# Shaping a minibinder against an ACB domain

The target is a eukaryotic ACB (acyl-CoA-binding) domain-containing protein, or possibly one domain of it.

Target sequence: MTMADFEAAAAKAKTFTSLSNEQMLDLYKHYKQATVGDCNTDRPGMFDMKGRAKWDAWNSVKGMPQEEAKTKYIAVVNSL

The starting binder has 84 residues: SREAIAIRAFIRIIEHLIRAVESGSPLDERGVSRQLRIFNRALPLARSTLEEVRRAKEAARRNPAVYELYLRVLEVYRRELARQ

In silico complex, binder last:
């Protein structure tokens, strides 16, 4: 899997306009794992429902190698 | 949708918090717990606890800025639900 393939998938994902929260979280968690690696921030407070959902999704893929996360990200983009 | 269910339950939880702060009455913990079960089932990736709601209510009671934050949060999610 190449960096060009990952970047192309990210560009395609920017064009999506009607994602459900579940679909957005699938994209988000793999994108963060691919670009940053393991979740390294504190869990947001209760007032931030959407931030908690994003954080929990990213934290749920902790330990996934960054190259695998790129592959998974591309697969999620192509499934949409 | 599960999204709309989660947003509605969250709104109900924040309404309970605001009502308790404004009235000076104890938080309706049975009502909050019921809404937490609905919320946590619909959106497990943002799972919350009764203890967190208790702490949020106390913070809002003690600090007007936190209370105002929850009023804004309520308004945001009411608008989001209307879009569903």
């Amino acid at each position: 899997m190449t960096m060009a393939d990952f970047e192309a998938a990210a560009a395609k994902a920017k064009t999506f306009t009607s994602l459900s929260n579940e679909q957005m979280l699938d994209l988000y968690k793999h994108y963060k794992q691919a670009t940053v690696g393991d979740c390294n921030t504190d869990r947001p407070g209760m007032f931030d429902m959407k931030g908690r959902a994003k954080w929990d999704a990213w934290n749920s893929v902790k330990g996934m190698p960054q190259e695998e996360a790129k592959t998974k990200y591309i697969a999620v983009v192509n499934s949409l | 949708s599960r999204e709309a269910i989660a947003i509605r339950a969250f709104i109900r939880i924040i309404e309970h918090l605001i009502r308790a702060v404004e009235s000076g009455s104890p938080l309706d913990e049975r009502g909050v717990s019921r809404q937490l079960r609905i919320f946590n089932r619909a959106l497990p990736l943002a799972r919350s606890t009764l203890e967190e709601v208790r702490r949020a209510k106390e913070a809002a009671r003690r600090n007007p800025a936190v209370y105002e934050l929850y009023l804004r949060v309520l308004e945001v999610y009411r608008r989001e639900l209307a879009r569903q």

The site on the target combines loop residues R43, M46, F47 and D48 with helical residues N21, E22, L25, M49, R52, A53, D56 and A57. It offers both hydrophobic and charged side chains to the four-helix binder.

Nothing here was measured: structures and outcomes alike come from computational prediction. Each variant is made from, and compared with, the best design so far, called the current lead. The two chains share many residue numbers, so target residues are always identified as such, and all others belong to the binder.

## The binder loop between helices 2 and 3

Would the A46S variant bind the target more weakly than the starting design, or more strongly? Much more weakly, the prediction says. A46 rests against target R52 and A53, and with serine there, no reliable binding arrangement emerges. Serine adds only a hydroxyl, which suggests that this spot tolerates little extra bulk or polarity.

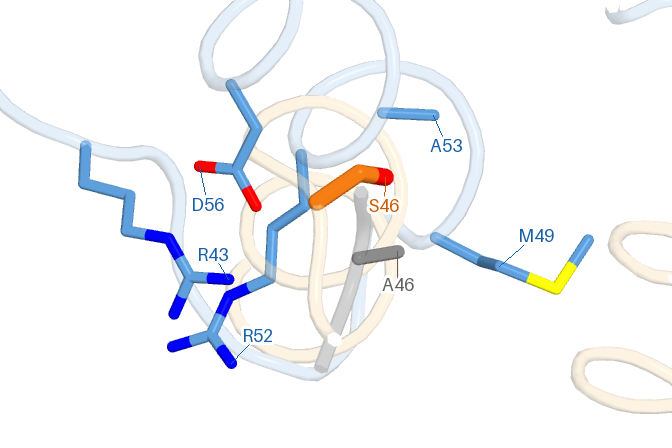
A46S laid onto the earlier pose near target R52, A53 and D56, with the old side chain grey, the new one orange and target residues blue. These views use one predicted model apiece and draw its polar contacts as dashes; the text goes by what most predictions agree on, which may be fewer bonds.

Does S48V favour binding or disfavour it? It is predicted to favour it. S48 hydrogen-bonds to target R52, whereas valine lies against target M46. Covering a methionine plausibly gains more than a hydrogen bond for which water competes. This variant becomes the current lead.

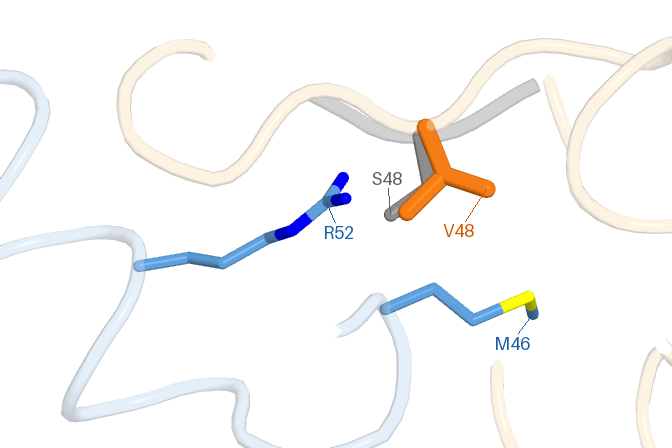
S48V with target M46 and R52.

## The surfaces around target F47 and M49

If F39T + A46G + Y70K + Y77N were made, would the result be a stronger or weaker binder? Far weaker, as modelled. F39 and Y77 press on target M49, which their smaller replacements hardly reach, and the hydrogen bonds from Y77 to the backbone of target F47 and M49 disappear. G46 loses alanine's packing, although K70 still meets target F47. Uncovering target M49 is a likely cause, but no single mutation can be blamed.

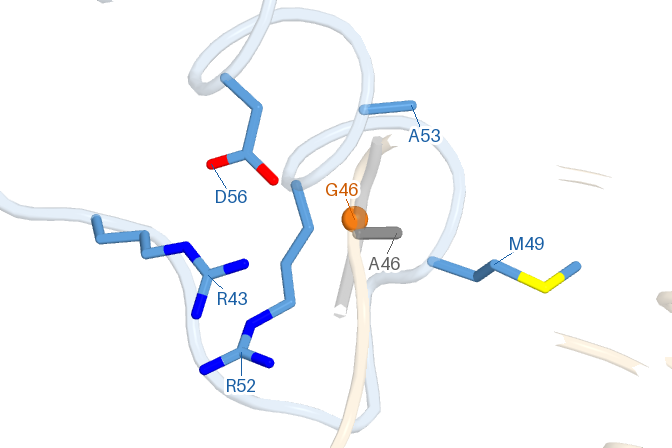
A46G with target M49, R52, A53 and D56.

Is binding increased, decreased or unchanged by V73A? Sharply decreased, in the prediction. V73, on helix 4, touches target F47, and the alanine variant finds no convincing placement. Trimming the side chain may leave a gap beside the ring, at least among these neighbours.

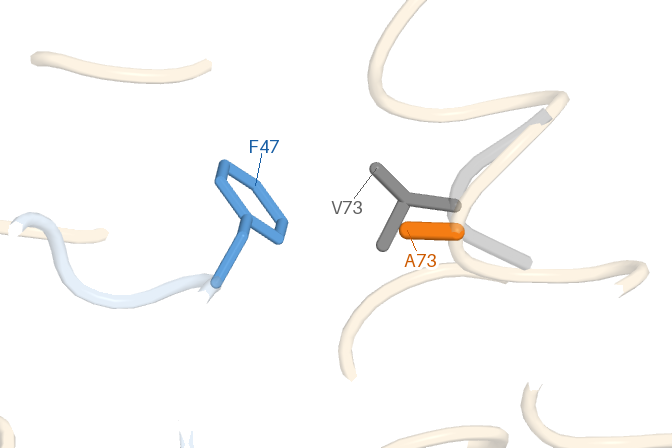
V73A laid onto the earlier pose, beside target F47.

Would L43M + Y70M + V73A + V76K bind more weakly than the current lead, or more strongly? More strongly, by prediction. M43 in the loop keeps leucine's contact with target M49. On helix 4, M70 and A73 both meet target F47, and K76 only grazes target D48. L17 and L69 now also close in on target F47.

The same V73A that was damaging alone is thus accommodated here. Flexible methionines may let the pocket repack around the ring, though no mutation's share is isolated. All four are carried forward with S48V in the current lead.

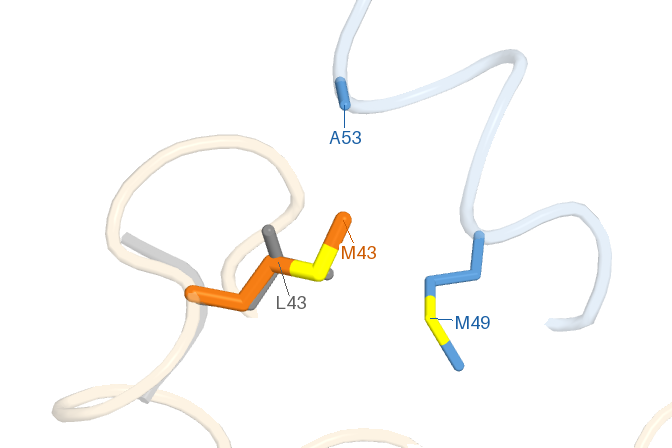
L43M with target M49 and A53.

## The binder loop and its flanking helices

Does L17M + R19K + L45A + A46S favour binding or disfavour it? It is computed to disfavour it heavily. L45 spans target A53, D56 and A57, while alanine reaches only the first. S46 trades alanine's packing and its backbone hydrogen bond to target D56 for bonds to the backbone of target M49 and A53. M17 still touches target F47 and position 19 stays off the interface, so the loop mutations are the likelier cause.

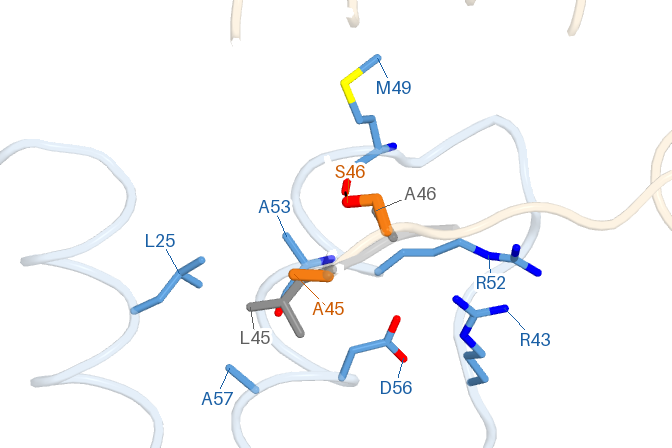
A46S + L45A with target R52, A53, D56 and A57.

Would you call F10N + F39S + V48F + E52Q a stronger or weaker binder? A much weaker one is predicted, with no dependable docking. In the current lead, F10 on helix 1 lies across target M46, F47 and M49, F39 on helix 2 meets target M49, and V48 meets target M46. E52 on helix 3 forms salt bridges with target R43 and R52. Losing aromatic surface and charge while enlarging position 48 offers several possible causes.

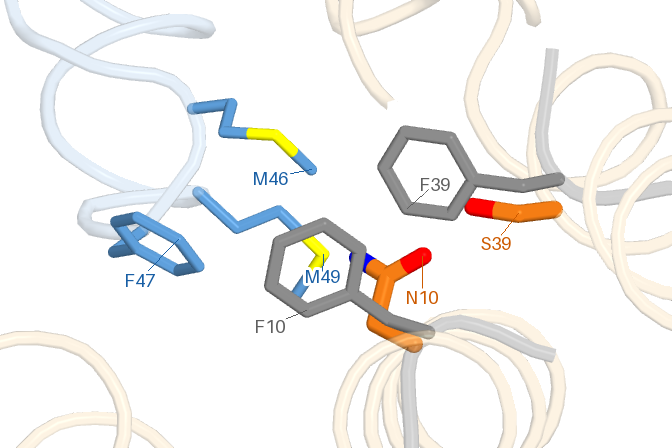
F10N + F39S with target M46, F47 and M49.

Does I7M + F10I + E52Q + Y77I leave binding increased, decreased or unchanged? Predicted binding is greatly decreased, and the binder's position becomes uncertain. I7, F10 and Y77 all border target M49 in the current lead. Isoleucine cannot supply the side-chain hydrogen bonds of Y77, and neutral glutamine cannot form the salt bridges of E52. Either loss, or the altered packing, could be responsible.

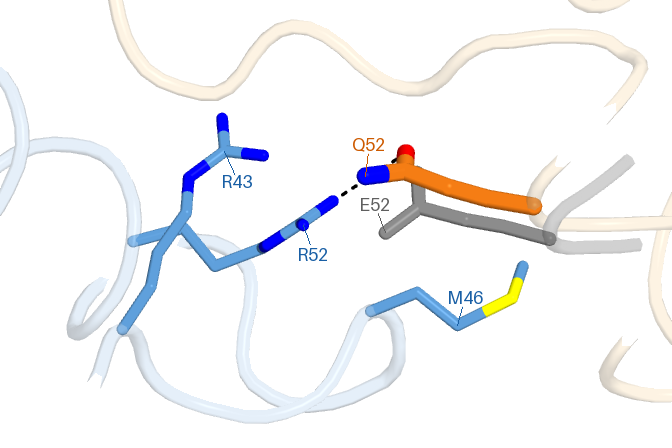
E52Q with target R43, M46 and R52.

Would L45A alone bind more weakly than the current lead, or more strongly? More weakly, the modelling indicates. Alanine keeps the contact with target A53 but no longer reaches target D56 or A57, and neighbouring A46 loses its backbone hydrogen bond to target D56. Leucine's length appears both to cover this target helix and to steady the binder loop.

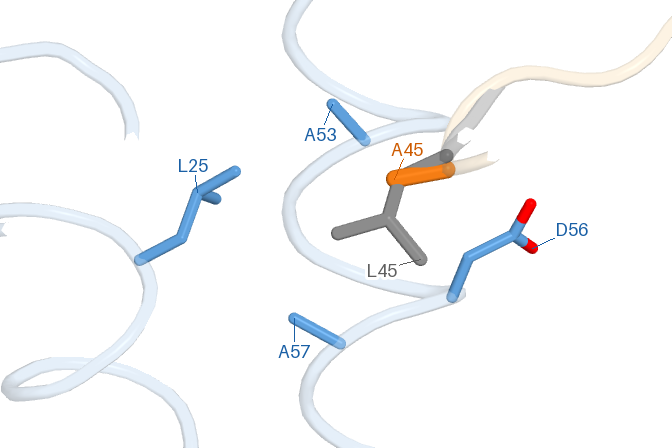
L45A with target L25, A53, D56 and A57.

Does F10Y + L45K + L69F + M70A favour binding or disfavour it? It strongly disfavours it, in the prediction. Y10 gains hydrogen bonds to the backbone of target M46 and F47 but stops packing against that methionine. K45 makes a backbone hydrogen bond with target A53, yet of leucine's packing partners it retains only target D56. F69 and A70 still touch target F47. The new polar bonds apparently do not repay the changes in hydrophobic fit.

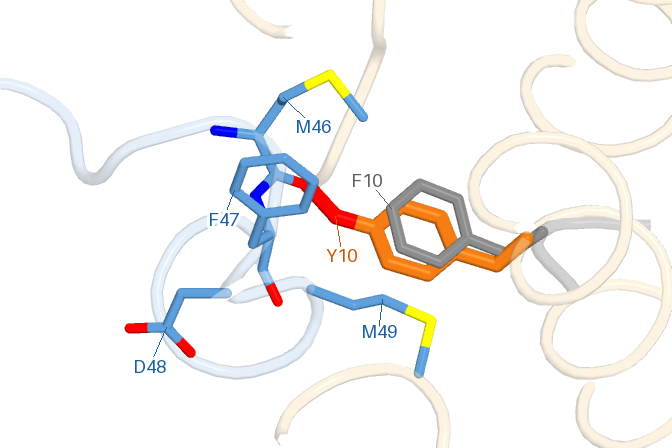
F10Y with target M46, F47, D48 and M49.

## The loop's seat on target A53

If A46F were made, would the binder be stronger or weaker? Much weaker, as computed. Alanine tucks against target R52 and A53, whereas phenylalanine meets target N21, M49 and A53. L45 shifts from target A53 and D56 to target E22 and L25, and M43 leaves target M49. The ring seems too large for alanine's place, forcing the loop to sit differently.

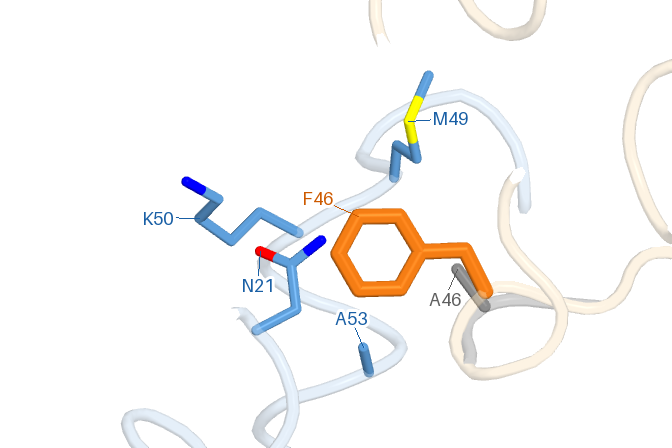
A46F, with the old binder laid onto the new pose, near target N21, M49, K50 and A53.

How would you classify binding after F10A + F39I + L45K + A46Y: increased, decreased or unchanged? Greatly decreased, by prediction, with no clear bound arrangement. The F10 and F39 rings that bordered target M49 are gone, a charge replaces hydrophobic L45, and a large ring replaces the methyl beside target A53. Crowding at position 46 would fit the A46F result, but the other mutations may also contribute.

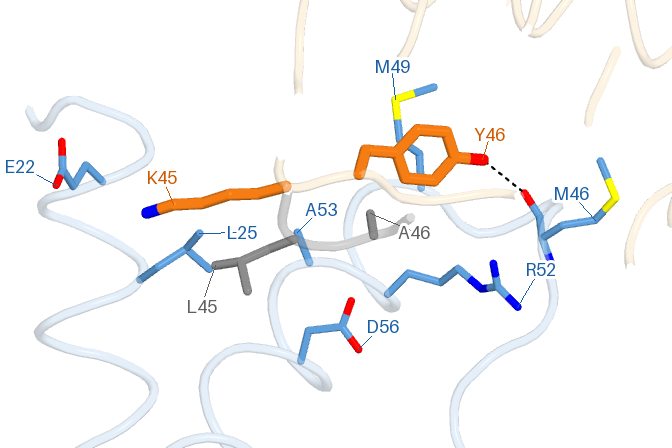
A46Y + L45K with target M49, R52, A53 and D56.

Would A6W + I14M + L17F + A46I bind more weakly or more strongly? Far more weakly, according to the modelling, which yields no trustworthy complex. In the current lead, A6 just brushes target M49, I14 and L17 line the space around target F47, and A46 sits on target R52 and A53. Added bulk at positions 6, 17 and 46 could obstruct the fit in several places.

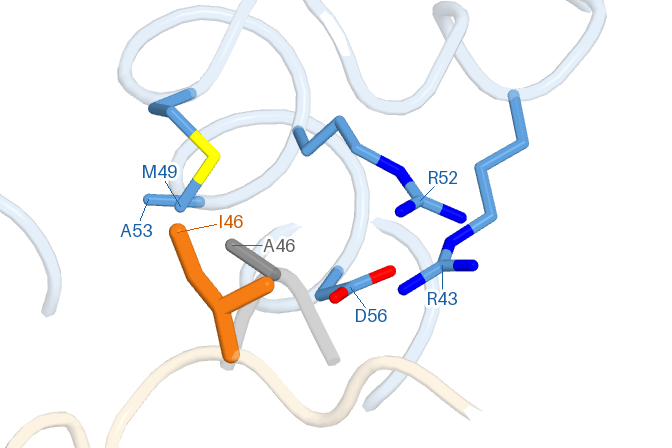
A46I with target M49, R52, A53 and D56.

Does I7V + L17Y + L45D + K76R favour binding or disfavour it? It is expected to disfavour it severely, and the docking is unresolved. Beforehand, I7 meets target M49, L17 meets target F47, and K76 skims target D48. Aspartate at position 45 would put a negative charge where leucine lay against target D56, so repulsion is one plausible contributor.

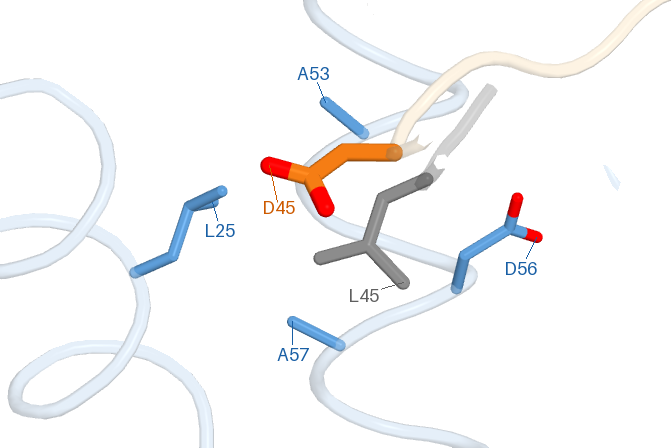
L45D with target L25, A53, D56 and A57.

## Binder helices 3 and 1

With E58R, would you call the result a stronger or weaker binder? Neither; predicted binding is comparable to before. Position 58 on helix 3 makes no lasting target contact as either glutamate or arginine, which probably explains why reversing its charge matters so little. The current lead keeps E58.

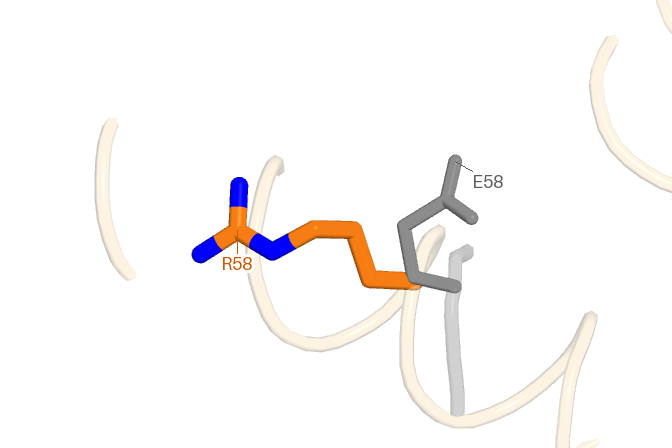
E58R, with no target residue close enough to be drawn.

Is binding increased, decreased or unchanged by L17M alone? Essentially unchanged, as modelled. Methionine on helix 1 keeps leucine's contact with target F47 and also reaches target M46, as do the binder's V53 and A56. Either hydrophobic side chain seems to serve, and extra contacts need not mean improvement. L17 is retained.

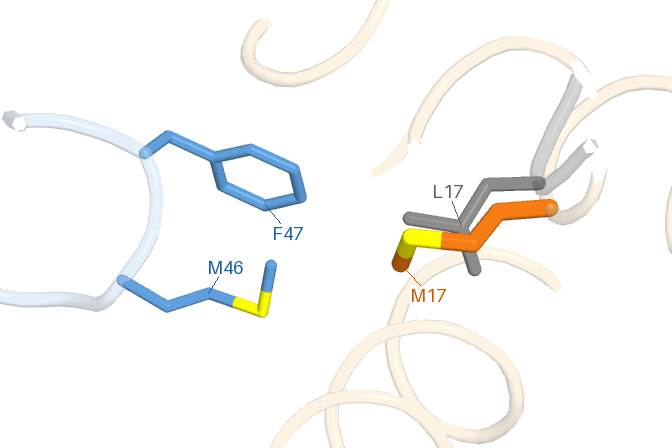
L17M with target M46 and F47.

## The target helix and the adjoining hydrophobic patch

Would F39L + A46F + N63D + R83A bind more weakly than the current lead, or more strongly? Much more weakly, the prediction suggests. L39 scarcely reaches target M49, where F39 packed. F46 meets target M49 and R52 but lacks the backbone hydrogen bond to target D56, and L45 comes away from target A53, D56 and A57. Positions 63 and 83 remain off the interface. The displaced loop echoes A46F alone.

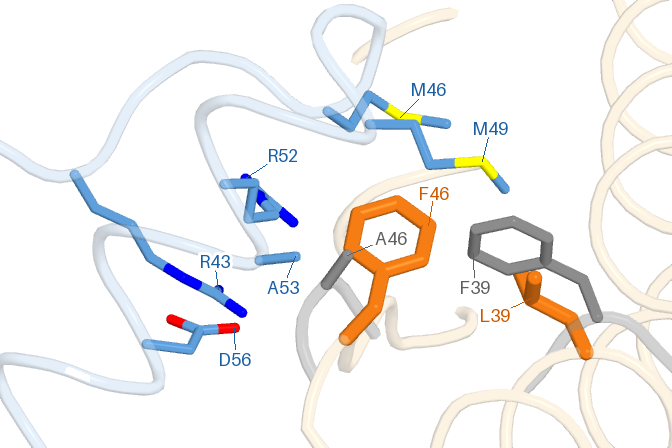
A46F + F39L with target M49, R52, A53 and D56.

Does E3W + L45F + A46E + M70E favour binding or disfavour it? It is predicted to disfavour it greatly, leaving no well-defined complex. The mutations replace E3, which hydrogen-bonds to target N21, and enlarge L45 on the target helix. They also put charges where A46 meets target A53 and M70 meets target F47. Burying carboxylates is generally costly and may be part of the explanation.

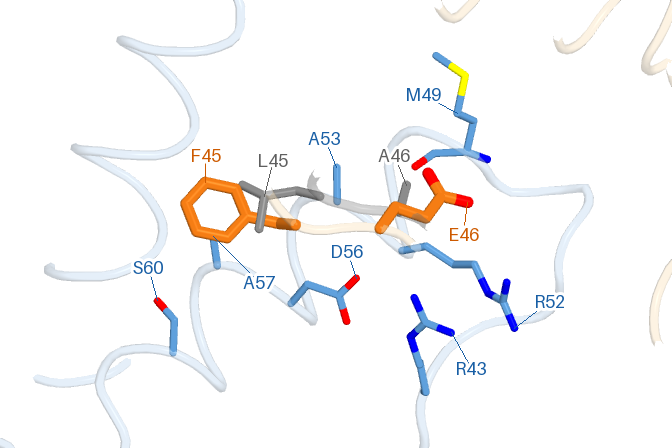
L45F + A46E with target R52, A53, D56 and A57.

If F10Y + I14L + M43T + A73I were made, would the binder be stronger or weaker? Weaker, by prediction. Y10 hydrogen-bonds to the backbone of target M46 but now packs only against target M49, a residue that T43 no longer holds. L14 and I73 still meet target F47, yet L17 loses it, and Y77 loses its hydrogen bonds to the target backbone. Together these mutations seem to loosen the pocket.

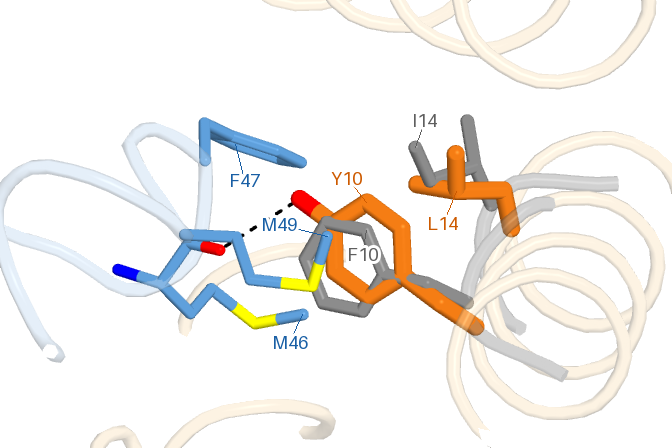
F10Y + I14L with target M46, F47 and M49.

## The interface as a whole

The best design carries L43M + S48V + Y70M + V73A + V76K. It is predicted to bind far better than the start, with a confidently modelled interface.

Its sequence is: SREAIAIRAFIRIIEHLIRAVESGSPLDERGVSRQLRIFNRAMPLARVTLEEVRRAKEAARRNPAVYELMLRALEKYRRELARQ

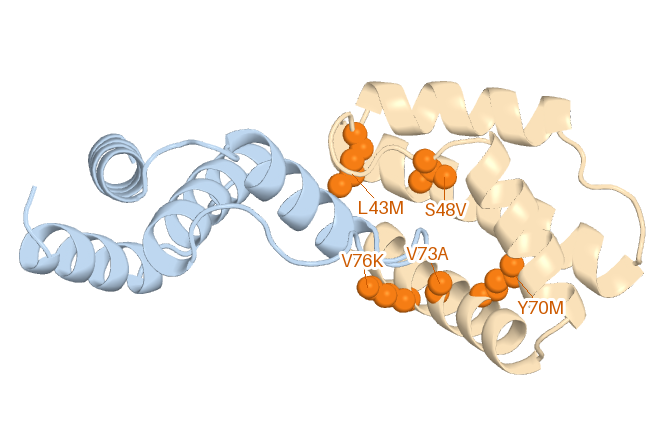
The final complex, with the target pale blue, the binder pale orange and the side chains that differ from the start as orange spheres.

The predictions favour a hydrophobic enclosure for target M46, F47 and M49. Phenylalanine at position 10 spans that patch. I14, L17, A56, L69, M70 and A73 surround target F47, while I7, F39, M43 and Y77 gather around target M49, with Y77 also hydrogen-bonding to the target backbone. Most of these positions changed only in groups, so their individual needs are inferred. Position 17 accepts leucine or methionine, and alanine at 73 depends on the accompanying mutations.

In the binder loop, the predictions favour leucine's reach at 45, a small nonpolar alanine at 46, and valine over serine at 48. Polar contacts complete the modelled interface: acidic E52 and the backbone of R47 engage target R43 and R52, and E3 bonds to target N21.

They argue against bulk or polarity at 46 and against shortening L45. More tentatively, since the evidence comes from combined mutations, they also disfavour a charge at 45, neutralising E52, and replacing F10, F39 or Y77.